The target was the membrane integrity-associated transporter subunit PqiC from a Verrucomicrobiota bacterium.

Target sequence: MRLTILLPLGVSLLFGCATTEPLATYFMLTGSGATAKPAKPPRPAAAVRVYVRRVEVPAYLNRTNLASFNGDQIRYSPTGLWALSLDQTISLGIASNLNRLGISAAGFQPAFSVPAHTYDVAVHITHFEGHESGDVLLSGTWQVLGPGGGVVASKSVTIRRAGWTFGNDAQLVASLSSAITELSDQIARALR

Starting minibinder sequence: QDEDDDEDDDEDRDAYQEYQRQGLEQLQSLIEQAQEQQRQAYERSNGGGNGRYSREDNEQQQQQIQQRFRQFQQNFQQAQQQLFSRSH

Co-folded model of the target and the binder:
Amino acid sequence: MRLTILLPLGVSLLFGCATTEPLATYFMLTGSGATAKPAKPPRPAAAVRVYVRRVEVPAYLNRTNLASFNGDQIRYSPTGLWALSLDQTISLGIASNLNRLGISAAGFQPAFSVPAHTYDVAVHITHFEGHESGDVLLSGTWQVLGPGGGVVASKSVTIRRAGWTFGNDAQLVASLSSAITELSDQIARALR
Amino acid sequence: QDEDDDEDDDEDRDAYQEYQRQGLEQLQSLIEQAQEQQRQAYERSNGGGNGRYSREDNEQQQQQIQQRFRQFQQNFQQAQQQLFSRSH
């Protein structure tokens, strides 16, 4: 009889723990060339000034949190965040890589007048995430638009990195940065 | 050839690309400061002996950090605009 009174006390102990909020980690695309000294452009390259337009991203990527898939389910990292919006982050990452390669480039920035330029780069992303399988995927299309507004080059891309550990945000960003470097190398070849 | 004119052109192109590199380095430094700011807030809450790093504490820190990133964007934009205007 007196032992049955202990059940309510035991339940109270189960609910007594306070929660502590986990810390956030802020990311940018750091690629191999993000902080490297840019190559000096050739003198004729003063006629080649590139504007990397606002990158188009699908709605599931239009969030601050890093995105991944568990099978067909979208998962957002609870603590891994882009420091800037993803559309700007990718645009700046591409521009940084083009400058590393000696191509004078500026990326998209909100509320800023588009600087004087001779070429545009337009990028449409369809995938930019990690998958539970261990794949990290960049896919989409890109175009280079010449001084008259005509398409100089247009390509669909799929860039894959393997060996990602699901939930490892730093590794995910490193793989995405590597994929952006490869994408930027392709774009740079079309600008030459 | 006028080598002084060539050096002025080279300096402008180098300064433009170097400014973008320096801006990205500043962003990286700001990210590192943001992580340290959070860590210090976390330690104050848990080390103070009376509380945990709550959702409200975290929201306050994230709001402050995001404001610093917005300020960085404004400063980066202004300097790029001035540089592009000078280099034609």

All structures and binding effects described here were computed predictions, not experimental measurements.

The first mutant was Q28→L + R52→W. Binder Q28 had grazed target M28, and loop residue R52 had rested on target A18. In predicted binding, the pair was a large step backward from the starting design, which remained the incumbent. No reliable pose emerged, leaving the cause unclear.

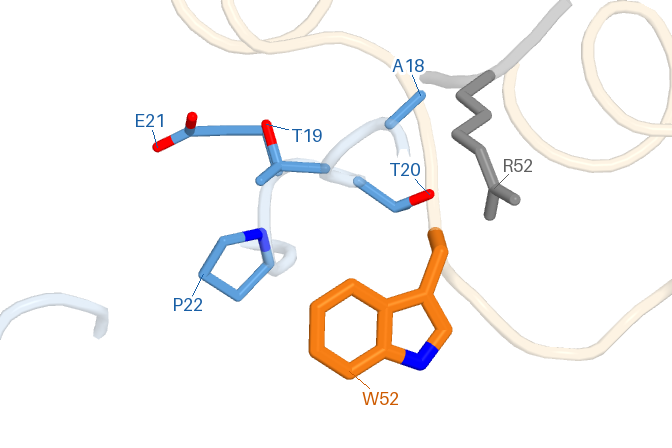
R52→W overlaid on the earlier pose, with the old side chain gray, the new one orange and target A18 to P22 blue. These views use one predicted model apiece and draw its polar contacts as dashes; the text counts only contacts that most of the models share.

In Y42→F + F69→Y, binder Y42 had lain against target T20 and L23, and binder F69 against target Y26 and A83. When these swaps entered the incumbent, modelled binding was greatly weakened. The binder could not be placed with confidence, suggesting that at least one site was sensitive to a single hydroxyl group.

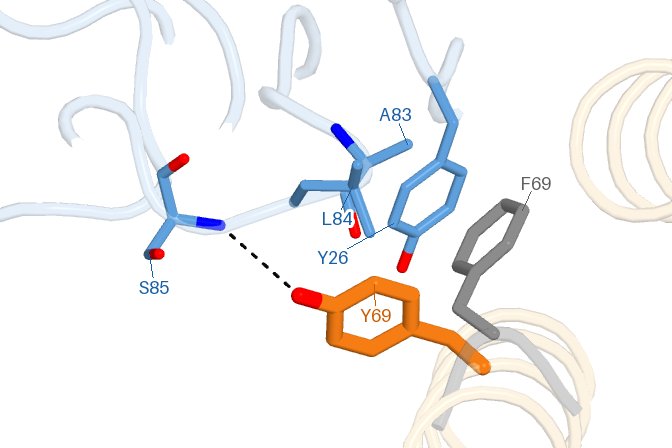
F69→Y beside target Y26, A83, L84 and S85.

R13→V + Q62→R replaced an arginine that had contacted target P41 and a glutamine hydrogen-bonded to target Y26. The predicted grip tightened, and this mutant became the incumbent. V13 made no lasting contact, whereas R62 hydrogen-bonded to the backbone of target P78 and lay against L81. Binder D14 also gained a hydrogen bond to target S104. Arginine's reach may have helped, although neither swap was tested alone.

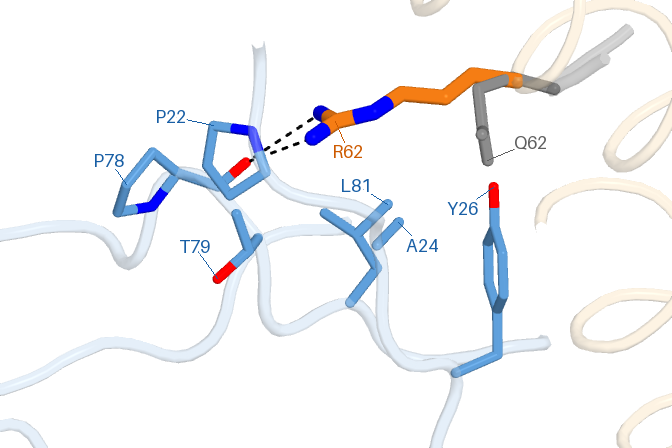
Q62→R with target Y26, P78 and L81.

D14→N + E25→F altered that partner of target S104 and a glutamate that had brushed target T35. For computed binding, this was a step backward. Neither new residue held a steady contact, so the loss of the bond to S104, which a charged aspartate might accept more readily, possibly contributed.

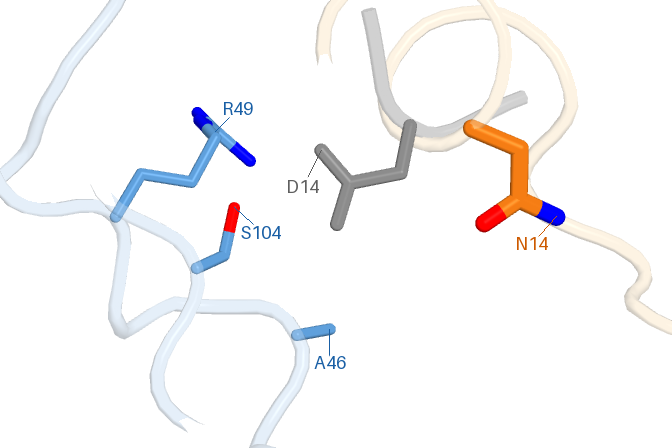
D14→N near target A46, R49 and S104.

V13→A + Q20→M changed a valine without a stable partner and a glutamine lightly touching target L92, A95, N99 and A105 to G107. With these swaps, predicted binding improved, and both were carried forward. A13 grazed target S104, and M20 sat loosely in much the same patch as the glutamine. Binder Q28 settled against target M28 and T35, and binder Q73 against target P110, although D14 lost its hydrogen bond. Methionine plausibly suited the largely nonpolar patch, but its share of the gain was not isolated.

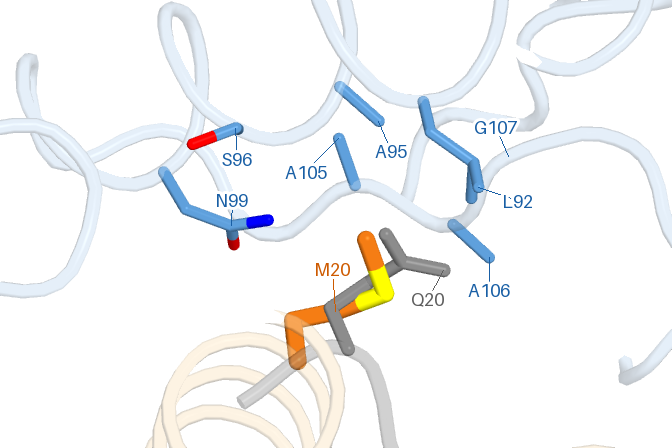
Q20→M among target L92, A95, S96 and N99.

Before L24→Y + F76→I, the leucine had pressed against target M28 and S96, and the phenylalanine against target L92 and Q109. The modelled grip loosened sharply. Y24 added target L92 and a hydrogen bond to the L29 backbone, but I76 only skimmed target Q109, and the pose shifted. Binder Y16 left target P115, and binder Y19 lost its hydrogen bond to Q109. Adding bulk to one helix while trimming the other may have unseated the binder.

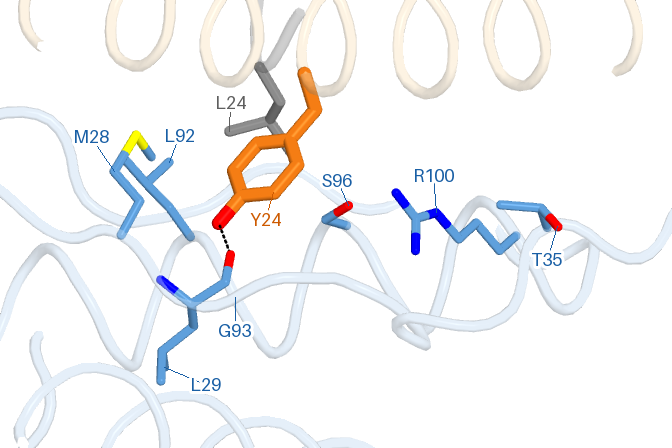
L24→Y with target M28, L29, L92 and S96.

G51→Q + Q80→D replaced a loop glycine whose backbone hydrogen-bonded to target T20 and a glutamine resting on target P115. In predicted binding, this fell far behind the incumbent. No trustworthy pose was available to explain why, though losing glycine's flexibility or placing a charge beside proline could have been costly.

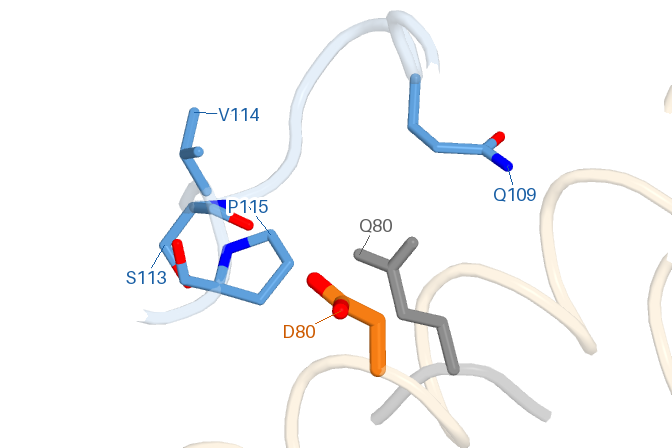
Q80→D overlaid on the earlier pose, near target Q109, S113, V114 and P115.

D6→Y + S54→H involved residues that had only brushed target R43 and E21, respectively. Once they were introduced, computed binding was severely weakened. The complex had no dependable arrangement, and such faint original contacts did not account for the loss.

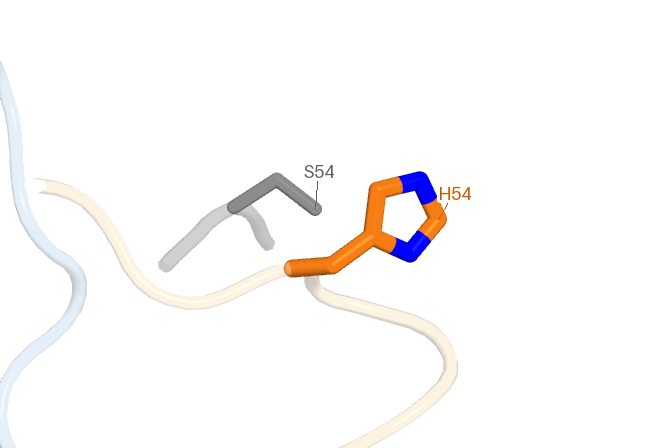
S54→H overlaid on the earlier pose, with no target residue close enough to draw.

In Q17→R + R21→L, the glutamine had hydrogen-bonded to the backbone of target N99, and the arginine had lain along target K37 and P38. The predicted grip neither tightened nor loosened appreciably, so the incumbent stayed. R17 preserved the bond, probably because it too is a donor. L21 moved onto target N99, perhaps offsetting its former contacts and those that binder Q28 lost with target M28 and T35.

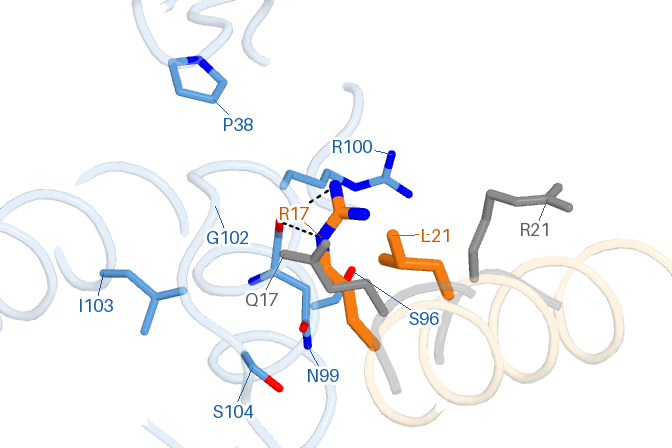
Q17→R + R21→L near target P38, N99 and R100.

R21→M + Q80→L revisited the residues contacting target K37 and P38, and target P115, respectively. In modelled binding, the mutant was a setback. M21 met target N99 and R100, while L80 scarcely reached Q109, and binder Y16 and Y19 lost their links to target P115 and Q109. Since position 21 had tolerated leucine, position 80 seemed the likelier cause.

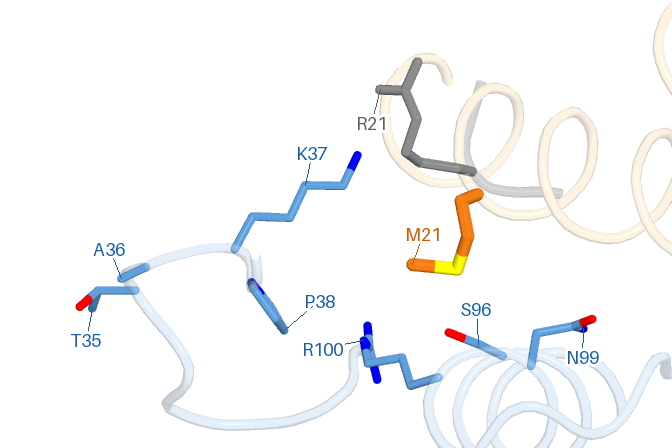
R21→M with target K37, P38, N99 and R100.

Y53→F + R62→M changed a loop tyrosine lying on target E21 and L23 and the arginine engaging target P78 and L81. Introducing the pair weakened predicted binding. F53 kept the tyrosine's contacts, including a backbone hydrogen bond with E21. M62 instead touched target A24, whose backbone bond with binder Q38 disappeared. Methionine's inability to donate a hydrogen bond to target P78 offered a plausible explanation.

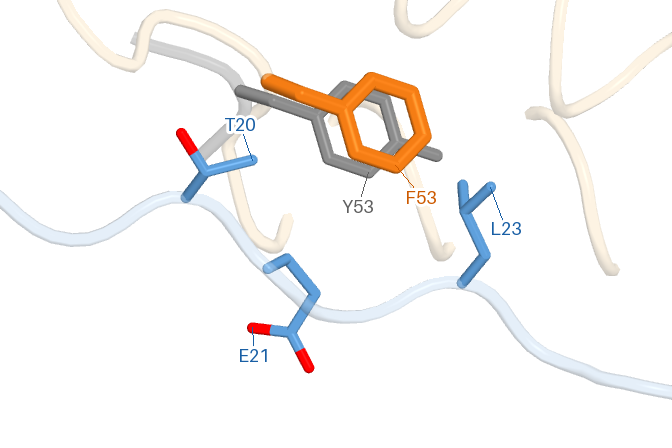
Y53→F beside target T20, E21 and L23.

In Y19→D + Q80→A, the tyrosine had hydrogen-bonded to target Q109 and the glutamine had contacted target P115. The computed grip slackened greatly. Neither replacement kept a stable contact, and binder Y16 also left P115. The shorter side chains probably could not span the gap.

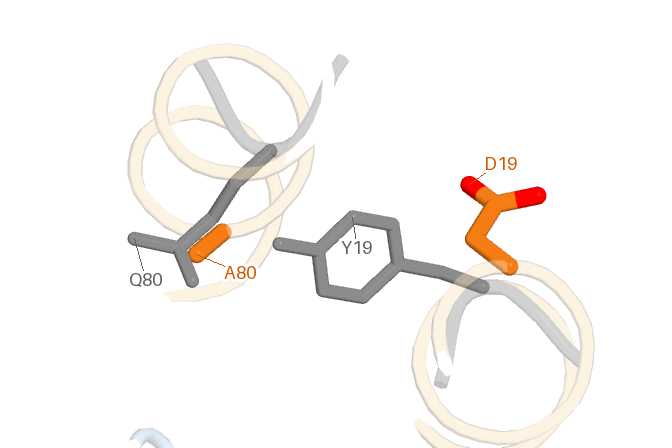
Y19→D + Q80→A, with the old binder overlaid on the new pose and no target residue close enough to draw.

A13→E + M20→L exchanged residues in light contact with target S104 and the patch around target A95. In predicted binding, this was neither a gain nor a loss, and the incumbent was retained. E13 found no steady partner, while L20 nestled against target A95 and S96, although binder R21, Q28 and R62 lost some packing. Position 20 apparently accepted either nonpolar side chain.

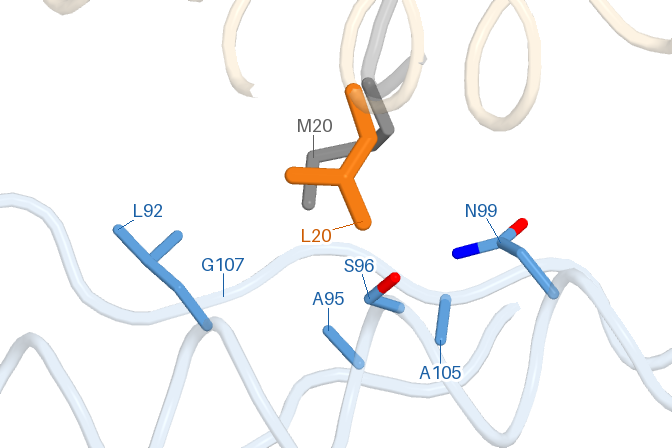
M20→L among target L92, A95, S96 and N99.

D10→S + F84→H replaced an aspartate grazing target R43 and a ring seated on target P115. With both swaps in place, modelled binding weakened. S10 merely skimmed target P44 to A46, and H84 target V114. The smaller, more polar histidine may have been a poorer partner for proline.

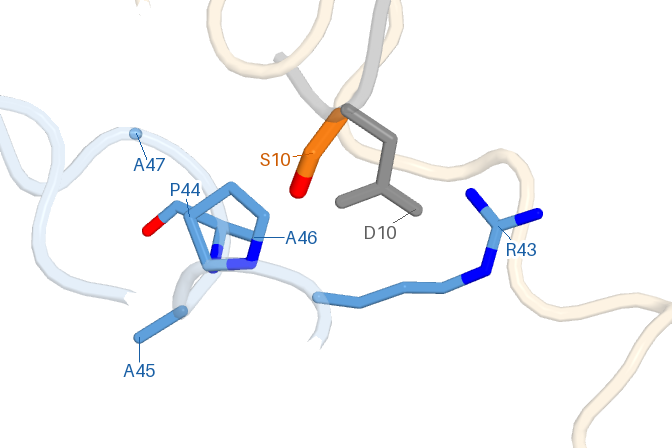
D10→S near target R43 to A47.

Before L27→W + Y42→M, the leucine had contacted target M28 and L84, and the tyrosine target T20 and L23. The predicted grip loosened markedly. W27 traded L84 for target L92, M42 kept only L23, and binder Y16, Y19 and R21 lost contacts. An oversized residue at 27, a missing ring at 42, or both may have disturbed the first helix's fit.

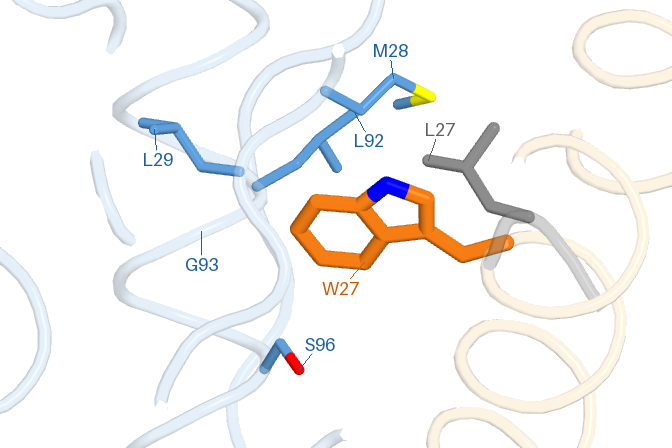
L27→W near target M28, L92 and S96, with the old binder overlaid on the new pose.

L24→T + L27→F altered leucines that shared target M28 and also touched target S96 and L84, respectively. In computed binding, this was a large step backward. T24 lost steady contact, F27 lay on target M28 and A83, and the pose moved. Together with the earlier swaps here, this suggested that the surface around M28 suited leucine's size and shape.

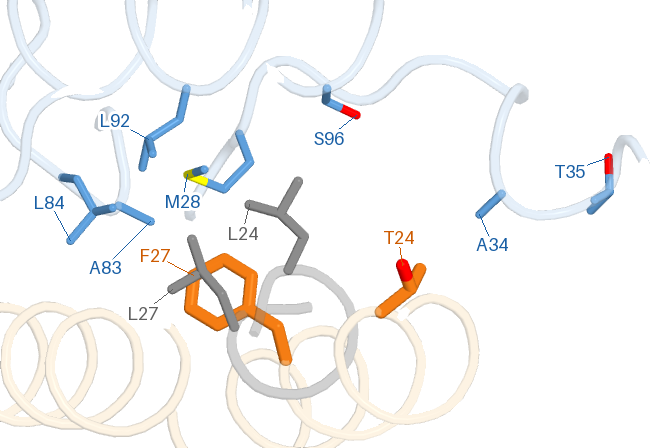
L24→T + L27→F with target M28, A83, L84 and S96.

The best design overall carried R13→A + Q20→M + Q62→R and was predicted to bind far better than the starting design.

Final sequence: QDEDDDEDDDEDADAYQEYMRQGLEQLQSLIEQAQEQQRQAYERSNGGGNGRYSREDNEQQRQQIQQRFRQFQQNFQQAQQQLFSRSH

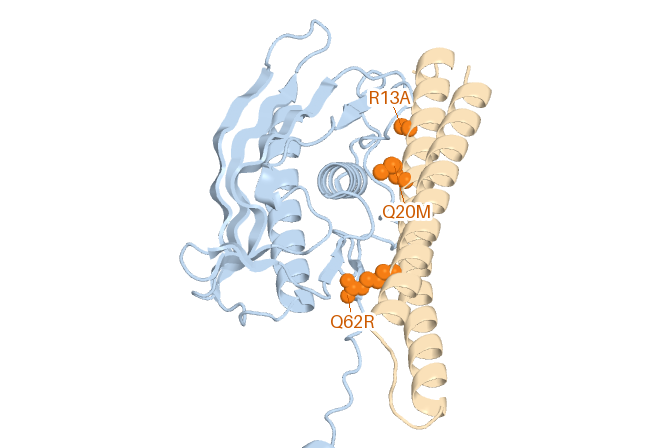
The final complex, with the target pale blue, the binder pale orange and side chains differing from the start as orange spheres.

The predictions favored a nonpolar core, with binder L24, L27 and I31 around target M28, binder I65 and F69 on target Y26, and binder F76 on target L92. On one flank, binder Y16, Q80 and F84 covered target P115, while Y19 hydrogen-bonded to target Q109. On the other, binder Q38, Y42, G51 and Y53 held target T20 to A24 through packing and backbone hydrogen bonds. Because swaps came in pairs, individual preferences remained inferences, but they pointed to methionine or leucine at binder position 20 and a long donor such as arginine at 62, with latitude at 13. The changes to avoid were resizing the core leucines, replacing the rings at 19, 42, 76 or 84, and substituting Q80.